Nanobody variants against a Paenibacillus monooxygenase

The binder covers a surface where helices meet strands on an antibiotic biosynthesis monooxygenase from Paenibacillus. The helices present aliphatic and aromatic side chains among polar ones, and an acidic stretch runs from a helix into a strand. The binder is a 123-residue nanobody (VHH).

Target sequence: MFVKVYHYQIQPDRIEEYLDIQKKSAEIYASYIDFHSFCINSNQDKSKWIEISKYKDENEYRRSINLINDNTELKQLFKEFSSLLVNGETDLVEEEYTMKFNFNDMALN

Starting binder sequence: EVQLVESGGGLVQPGGSLRLSCAASGFFIDPVTAIGWVRRAPGKGEELVARIVKLFDKTYYADSVKGRFTISADISKNTAYLQMNSLRVEDTAVYYCARELRDHETYEPSYIWGQGTLVTVSS

A model of the two together, with the target as the first chain:
């Protein structure tokens, strides 16, 4: 299982726009790929978020990035997302992980 | 294993052109990936030549190369490129492809480097 982790800061007065963008993006992705994603907000700093996306494998992740590159609506949503960042793109930190051990996922579904 | 593999270097005369390629393996160049080119001339320090984050349409070029070099990335081929035009003798260097990573707590950059490709500009 392939995992992407994003760390970023969202302007606190624009959280509703952020949530709307994430909802629209998820609806588009759900038409094409099977992934699980969740976003968590820091209790210490309300501007700080972590987005975690799990993909079946690296091929499903590659399908997702090709979808962004080929899809005009997703490209527009991502540009809108970038406008919500406190300090611009330098606030976006990406990391890649491989899941090495997995507890029973059926209990979490 | 994570790797960046450069190619396309060589000997070229002043005024000529070269296209460098950087093929990534063990990770994906996605639209938010920060990737760039650094060069090291003999006896000199490192110079960031160009950098791109494709989805933000954000590019950086060193003043020494502006208008002559163009960075790009092809996400479908998992490859970044440096188009080098109007080459000068002072462009002679080993060119390294680099992926920029950021620490999630400090936001300080670190880099994954390729092995480098030699560009020699000489008549």
């Amino acid at each position: 299982m392939f995992v992407k982790v994003y760390h970023y800061q969202i302007q606190p007065d624009r959280i509703e726009e952020y949530l709307d963008i994430q909802k629209k993006s998820a609806e588009i992705y759900a038409s094409y790929i099977d992934f699980h994603s969740f976003c968590i907000n820091s209790n210490q700093d309300k501007s700080k978020w972590i987005e975690i996306s799990k993909y079946k494998d690296e091929n499903e992740y590659r399908r997702s990035i090709n979808l962004i590159n080929d899809n005009t609506e997703l490209k527009q949503l991502f540009k809108e997302f970038s406008s919500l960042l406190v300090n611009g793109e330098t606030d976006l930190v990406e990391e890649e992980y491989t899941m090495k051990f997995n507890f029973n996922d059926m209990a979490l579904n | 294993e994570v790797q960046l593999v450069e190619s396309g270097g060589g000997l070229v005369q002043p005024g000529g052109s070269l296209r460098l390629s950087c093929a990534a393996s063990g990770f994906f160049i996605d639209p938010v990936t920060a990737i760039g080119w650094v060069r090291r001339a003999p006896g000199k320090g490192e110079e960031l030549v160009a950098r791109i984050v494709k989805l933000f349409d954000k590019t950086y070029y060193a003043d020494s190369v502006k208008g002559r070099f163009t960075i790009s990335a092809d996400i479908s081929k998992n490859t970044a490129y440096l188009q080098m035009n109007s080459l000068r003798v002072e462009d002679t260097a080993v060119y390294y492809c680099a992926r920029e990573l950021r620490d999630h707590e400090t936001y300080e950059p670190s880099y994954i480097w390729g092995q480098g490709t030699l560009v020699t500009v000489s008549s």

All structures here are modeled, and every binding effect is a prediction, not a measurement. Numbering is sequential along each chain rather than by an antibody scheme. Target residues are labeled as such, and all others are the binder's. Each design is made from and compared with the working design, the best so far.

1. T33N replaces a CDR1 threonine that hydrogen-bonds to target E94. Predicted affinity decreases relative to the starting design, which is kept. The variant cannot be placed reliably, so its contacts are unknown, but asparagine may have the wrong reach for that bond.

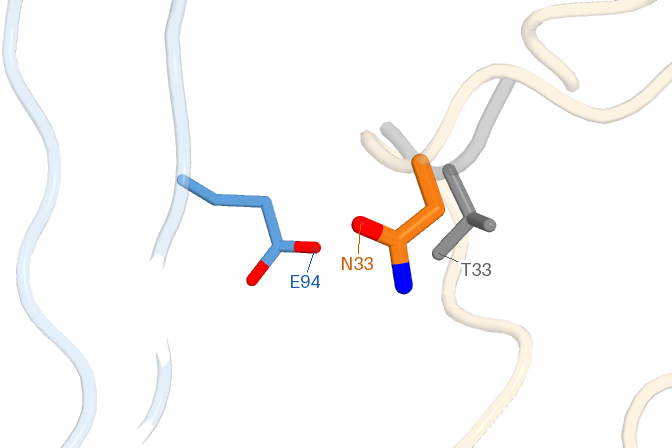
T33N beside target E94, with the old side chain gray, the new one orange and target residues blue. Only one of the repeated predictions is pictured each time, with dashes for its possible hydrogen bonds; the text goes by what most predictions agree on, which may be fewer bonds.

2. T33K+K58Y replaces the same partner of target E94, along with a CDR2 lysine resting on target E89. Modeled binding is weaker than that of the working design. No dependable pose emerges to show which replacement is responsible, or whether the new lysine reaches an acid.

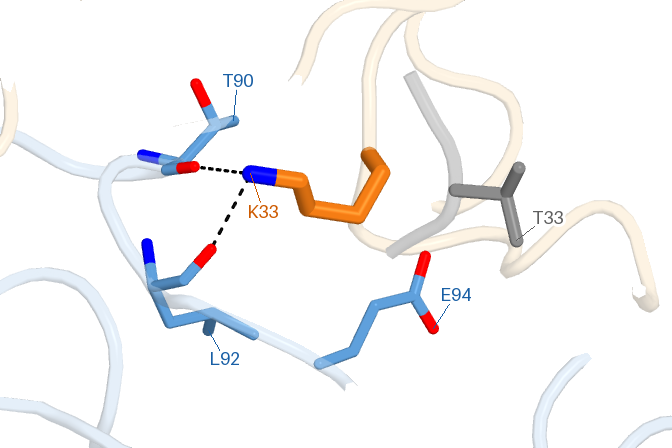
T33K with target T90, L92 and E94.

3. D30H changes a CDR1 aspartate that forms a salt bridge with target K4, hydrogen-bonds to target Y61, touches target I65 and lies near target E94. The replacement is predicted to strengthen binding and enters the working design. Histidine stays against target I65 and hydrogen-bonds to target Y6, while P31 gains contact with target N69 and L55 with target K75. The new bond and relief of repulsion from target E94 probably outweigh the lost salt bridge.

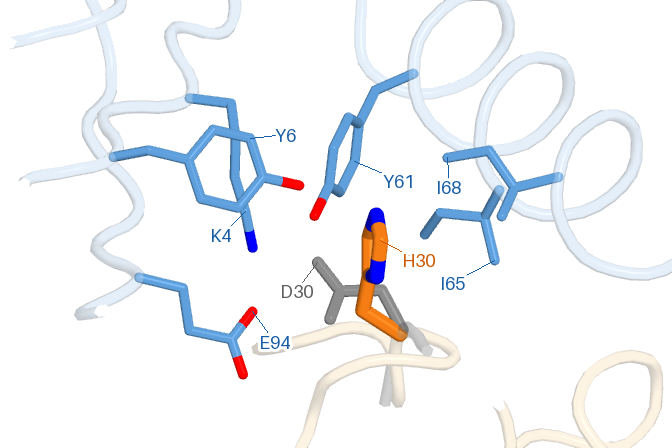
D30H among target K4, Y6, Y61, I65 and E94.

4. K54L+H104L replaces a CDR2 lysine that grazes target N69 and a CDR3 histidine lying against target H7. In this binder, the pair reduces computed binding. L54 makes no lasting contact, L104 touches target H7 and V93, and P31 loses target N69. These shifts do not clearly explain the decline.

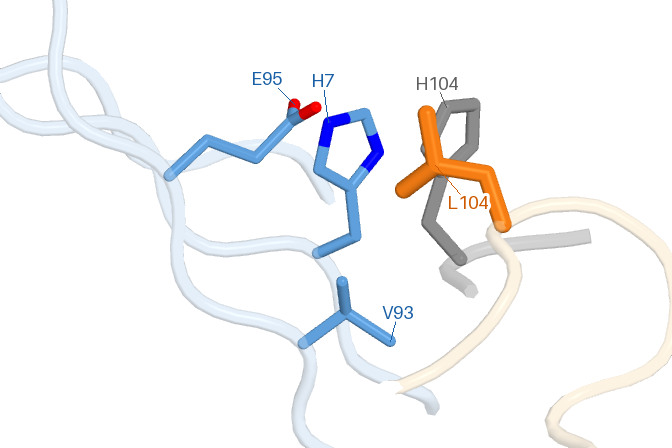
H104L with target H7, V93 and E95.

5. H30T+E105R removes the histidine that bonds to target Y6 and touches target I65, plus a CDR3 glutamate with no stable target contact. Binding is expected to deteriorate sharply. The model finds no reliable placement. Losing the histidine's bond may contribute, but the charge reversal could matter too.

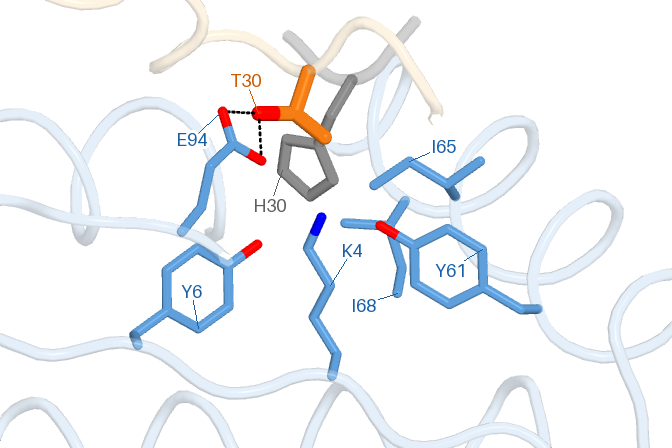
H30T among target Y6, Y61, I65 and E94.

6. Y107R replaces a CDR3 tyrosine lying across target T90, D91 and V93. Predicted affinity increases, and R107 joins H30 in the working design. Arginine still touches target D91 and V93, and adds a salt bridge to target D91 and hydrogen bonds to the backbone of target T90 and D91. Its positive, donor-rich tip appears well suited to this acidic stretch.

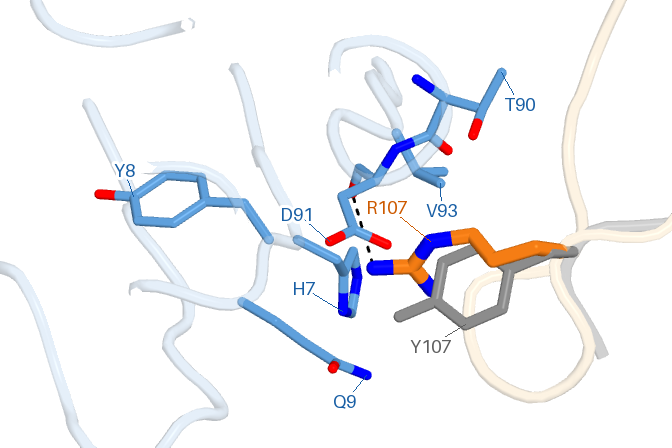
Y107R with target T90, D91 and V93.

7. F56H changes a CDR2 phenylalanine that rests on target S82 and E89. Modeled binding is far weaker than that of the working design. Histidine hydrogen-bonds to both residues and touches target K79. Polar groups must shed water to form such bonds, so the gain may not repay the loss of a larger, nonpolar ring.

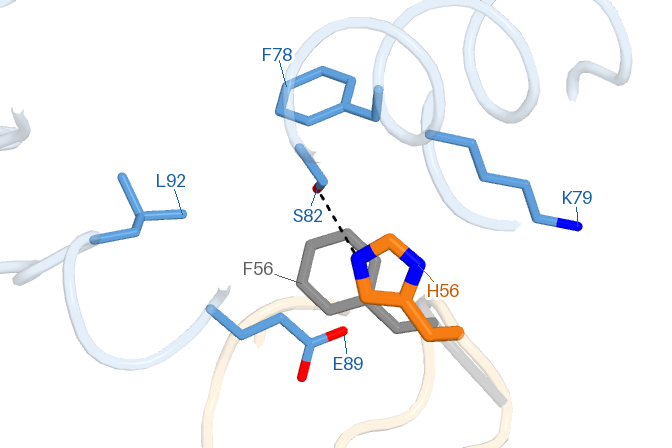
F56H with target F78, K79, S82 and E89.

8. R99N removes a CDR3 arginine that forms salt bridges with target E94 and E96, close to the like charge of target K4. The replacement is predicted to weaken binding greatly. No trustworthy pose results. The two bridges, which a short, neutral asparagine cannot make, are probably worth more than the repulsion costs.

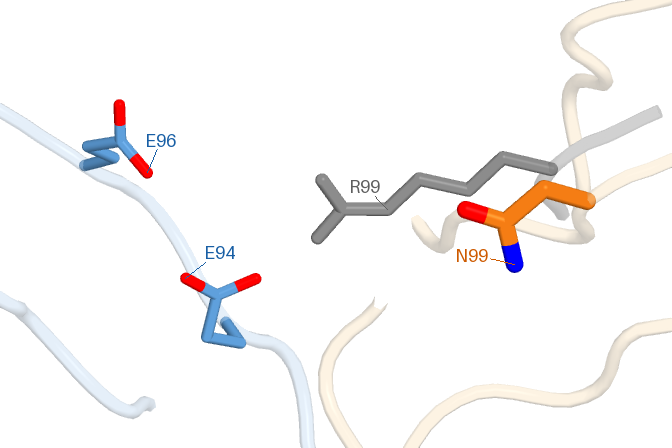
R99N with target E94 and E96.

9. H30T+R107Y replaces the histidine bonded to target Y6 and the arginine paired with target D91. Together they sharply reduce computed binding. T30 touches target I65 and hydrogen-bonds to target E94, while Y107 bonds to target Q9 and rests on target D91 and V93. Design 6 suggests that the lost salt bridge explains some of the decline, but threonine's share is not isolated.

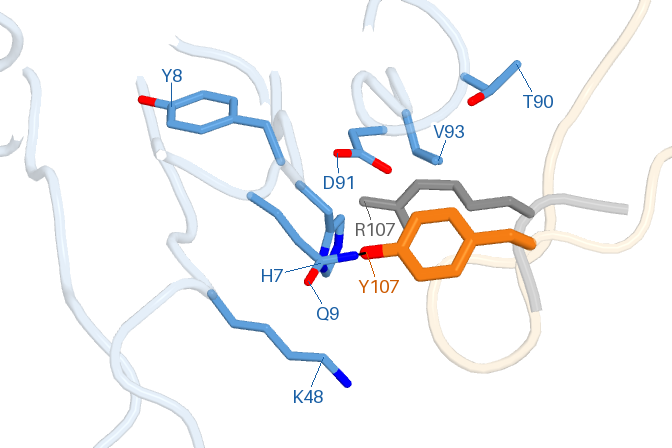
R107Y with target Q9, T90, D91 and V93.

10. P31F replaces a CDR1 proline nestled against target I68 and N69. Binding is expected to deteriorate greatly. Phenylalanine keeps only target I68, and neighboring H30 trades its bond to target Y6 for bonds to target Y61 and E94. The compact, rigid proline may hold the loop in a shape that positions H30.

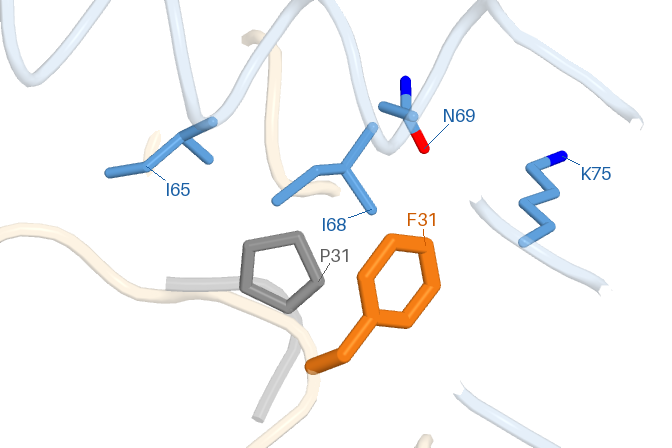
P31F with target I65, I68, N69 and K75.

11. L55I+K58S changes two CDR2 residues, a leucine touching target K75 and F78 and the lysine on target E89. Predicted affinity increases, and both replacements enter the working design. Isoleucine keeps leucine's contacts and also reaches target I68, while serine hydrogen-bonds to target E89. H30 gains contact with target Y61, and V32 with target E94. Better nonpolar fit, the new bond or both may account for the gain.

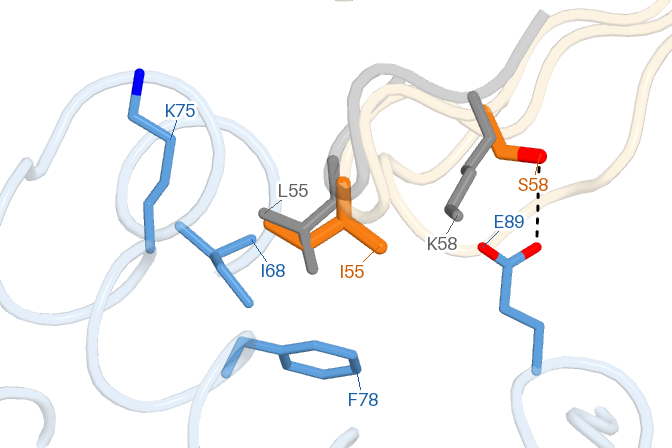
L55I+K58S with target I68, K75, F78 and E89.

12. F28E replaces a CDR1 phenylalanine spread over target E58, Y61, R62 and I65. Modeled binding is much weaker than that of the working design. Glutamate still touches target Y61 and I65 and forms a salt bridge with target R62, but sits near target E58. That repulsion and the loss of the broad ring likely outweigh the bridge.

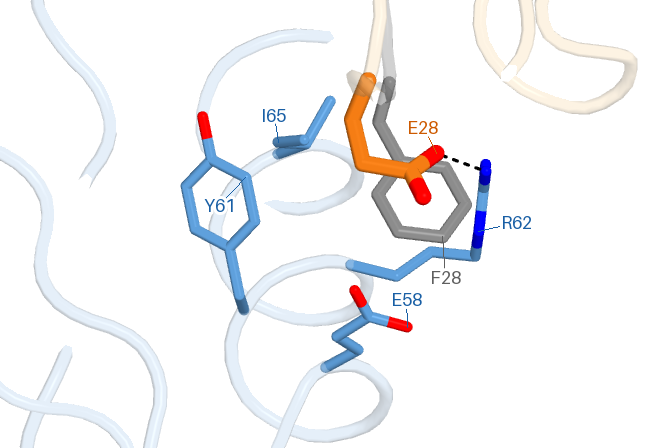
F28E with target E58, Y61, R62 and I65.

13. F56H is tried on the updated working design, where the phenylalanine contacts target F78, S82 and E89. It is again predicted to weaken binding greatly. Histidine touches target F78 and E89 and bonds to the latter's backbone, but the bonds from K54 to target N69 and from S58 to target E89 disappear. Both tests suggest that this site prefers a nonpolar ring.

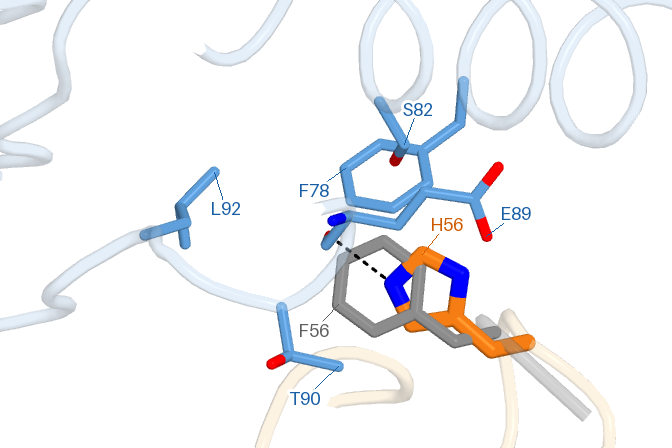
F56H with target F78, S82, E89 and L92.

14. H30S+K54L replaces the histidine that bonds to target Y6 and touches target Y61 and I65, and the lysine now hydrogen-bonded to target N69. The pair reduces computed binding. Serine keeps target I65 and bonds to target E94, while leucine finds no steady partner. Either lost hydrogen bond could contribute.

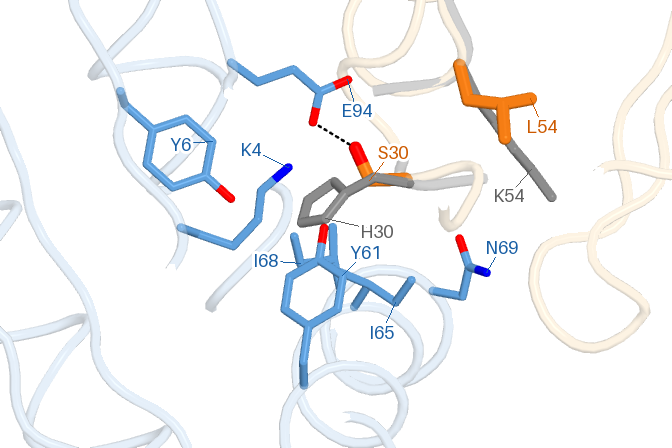
H30S+K54L with target Y6, Y61, I65, N69 and E94.

15. H30I+D103L changes the same histidine, set against target Y6, Y61 and I65, and a CDR3 aspartate that only brushes target V93. Binding is expected to deteriorate severely. The variant's placement is uncertain. Isoleucine's side chain cannot hydrogen-bond to target Y6, which may matter, though D103L could share the blame.

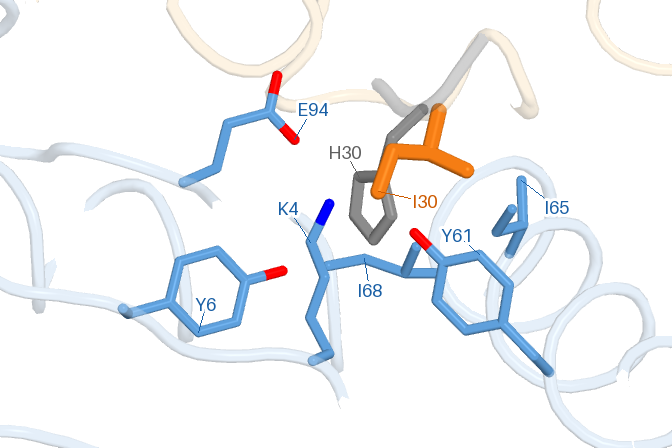
H30I, overlaid on the earlier design's pose, with target Y6, Y61, I65 and E94.

16. P31H replaces the proline that contacts target I68 and N69. Predicted affinity falls far below that of the working design. There is no reliable pose to interpret, but as with phenylalanine, a bulkier residue lacking proline's backbone constraint may disturb CDR1.

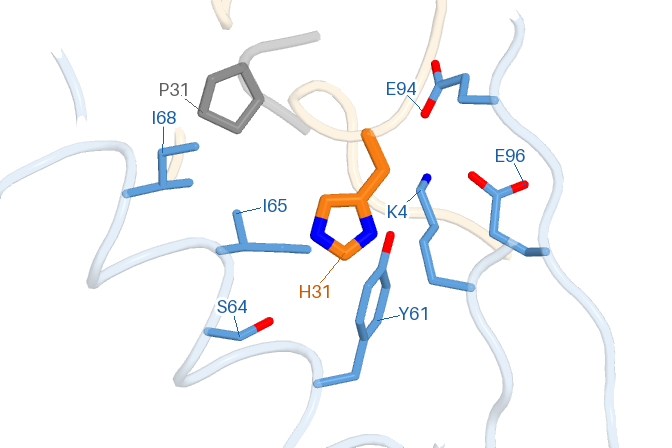
P31H, overlaid on the earlier design's pose, with target Y61, S64, I65 and I68.

17. D103V+R107L replaces the aspartate grazing target V93 and the arginine that holds target D91 by a salt bridge and a backbone hydrogen bond. Modeled binding is far weaker than that of the working design. Valine likewise only grazes target V93, and leucine makes no sustained contact. Losing the arginine's bonds is the likelier cause, although neither replacement is tested alone.

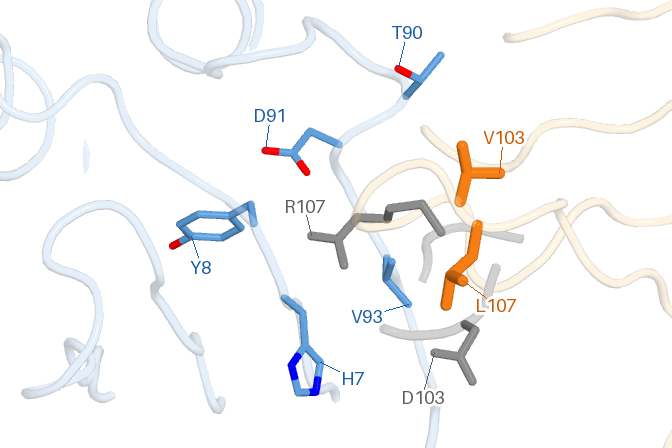
D103V+R107L with target T90, D91 and V93.

The best overall is design 11, which carries D30H+L55I+K58S+Y107R. It is predicted to bind far better than the start, and its interface is modeled with moderate confidence.

Final binder sequence: EVQLVESGGGLVQPGGSLRLSCAASGFFIHPVTAIGWVRRAPGKGEELVARIVKIFDSTYYADSVKGRFTISADISKNTAYLQMNSLRVEDTAVYYCARELRDHETREPSYIWGQGTLVTVSS

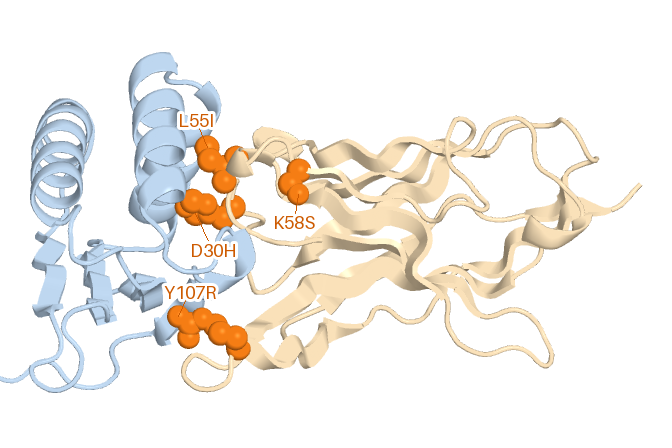
The whole final complex, with the target pale blue, the binder pale orange and side chains that differ from the start as orange spheres.

Along the target's acidic stretch, the predictions favor well-placed positive charges and hydrogen-bond donors: R99 at target E94 and E96, R107 at target D91, and a small threonine at position 33 for target E94. Position 30 does best with histidine, which reaches target Y6, although its alternatives other than aspartate appear only alongside second replacements.

Against the helices, the predictions favor nonpolar shapes: F28 over target Y61 and I65, a compact P31 at target I68, and F56 by target F78. I55 and S58 are favored as a pair, one packing and the other bonding to target E89. They argue against acids at positions 28 and 30, bulky rings at 31, losing either of the arginines at 99 and 107, and trading the phenylalanine at 28 or 56 for a polar side chain, even one that adds a hydrogen bond or salt bridge.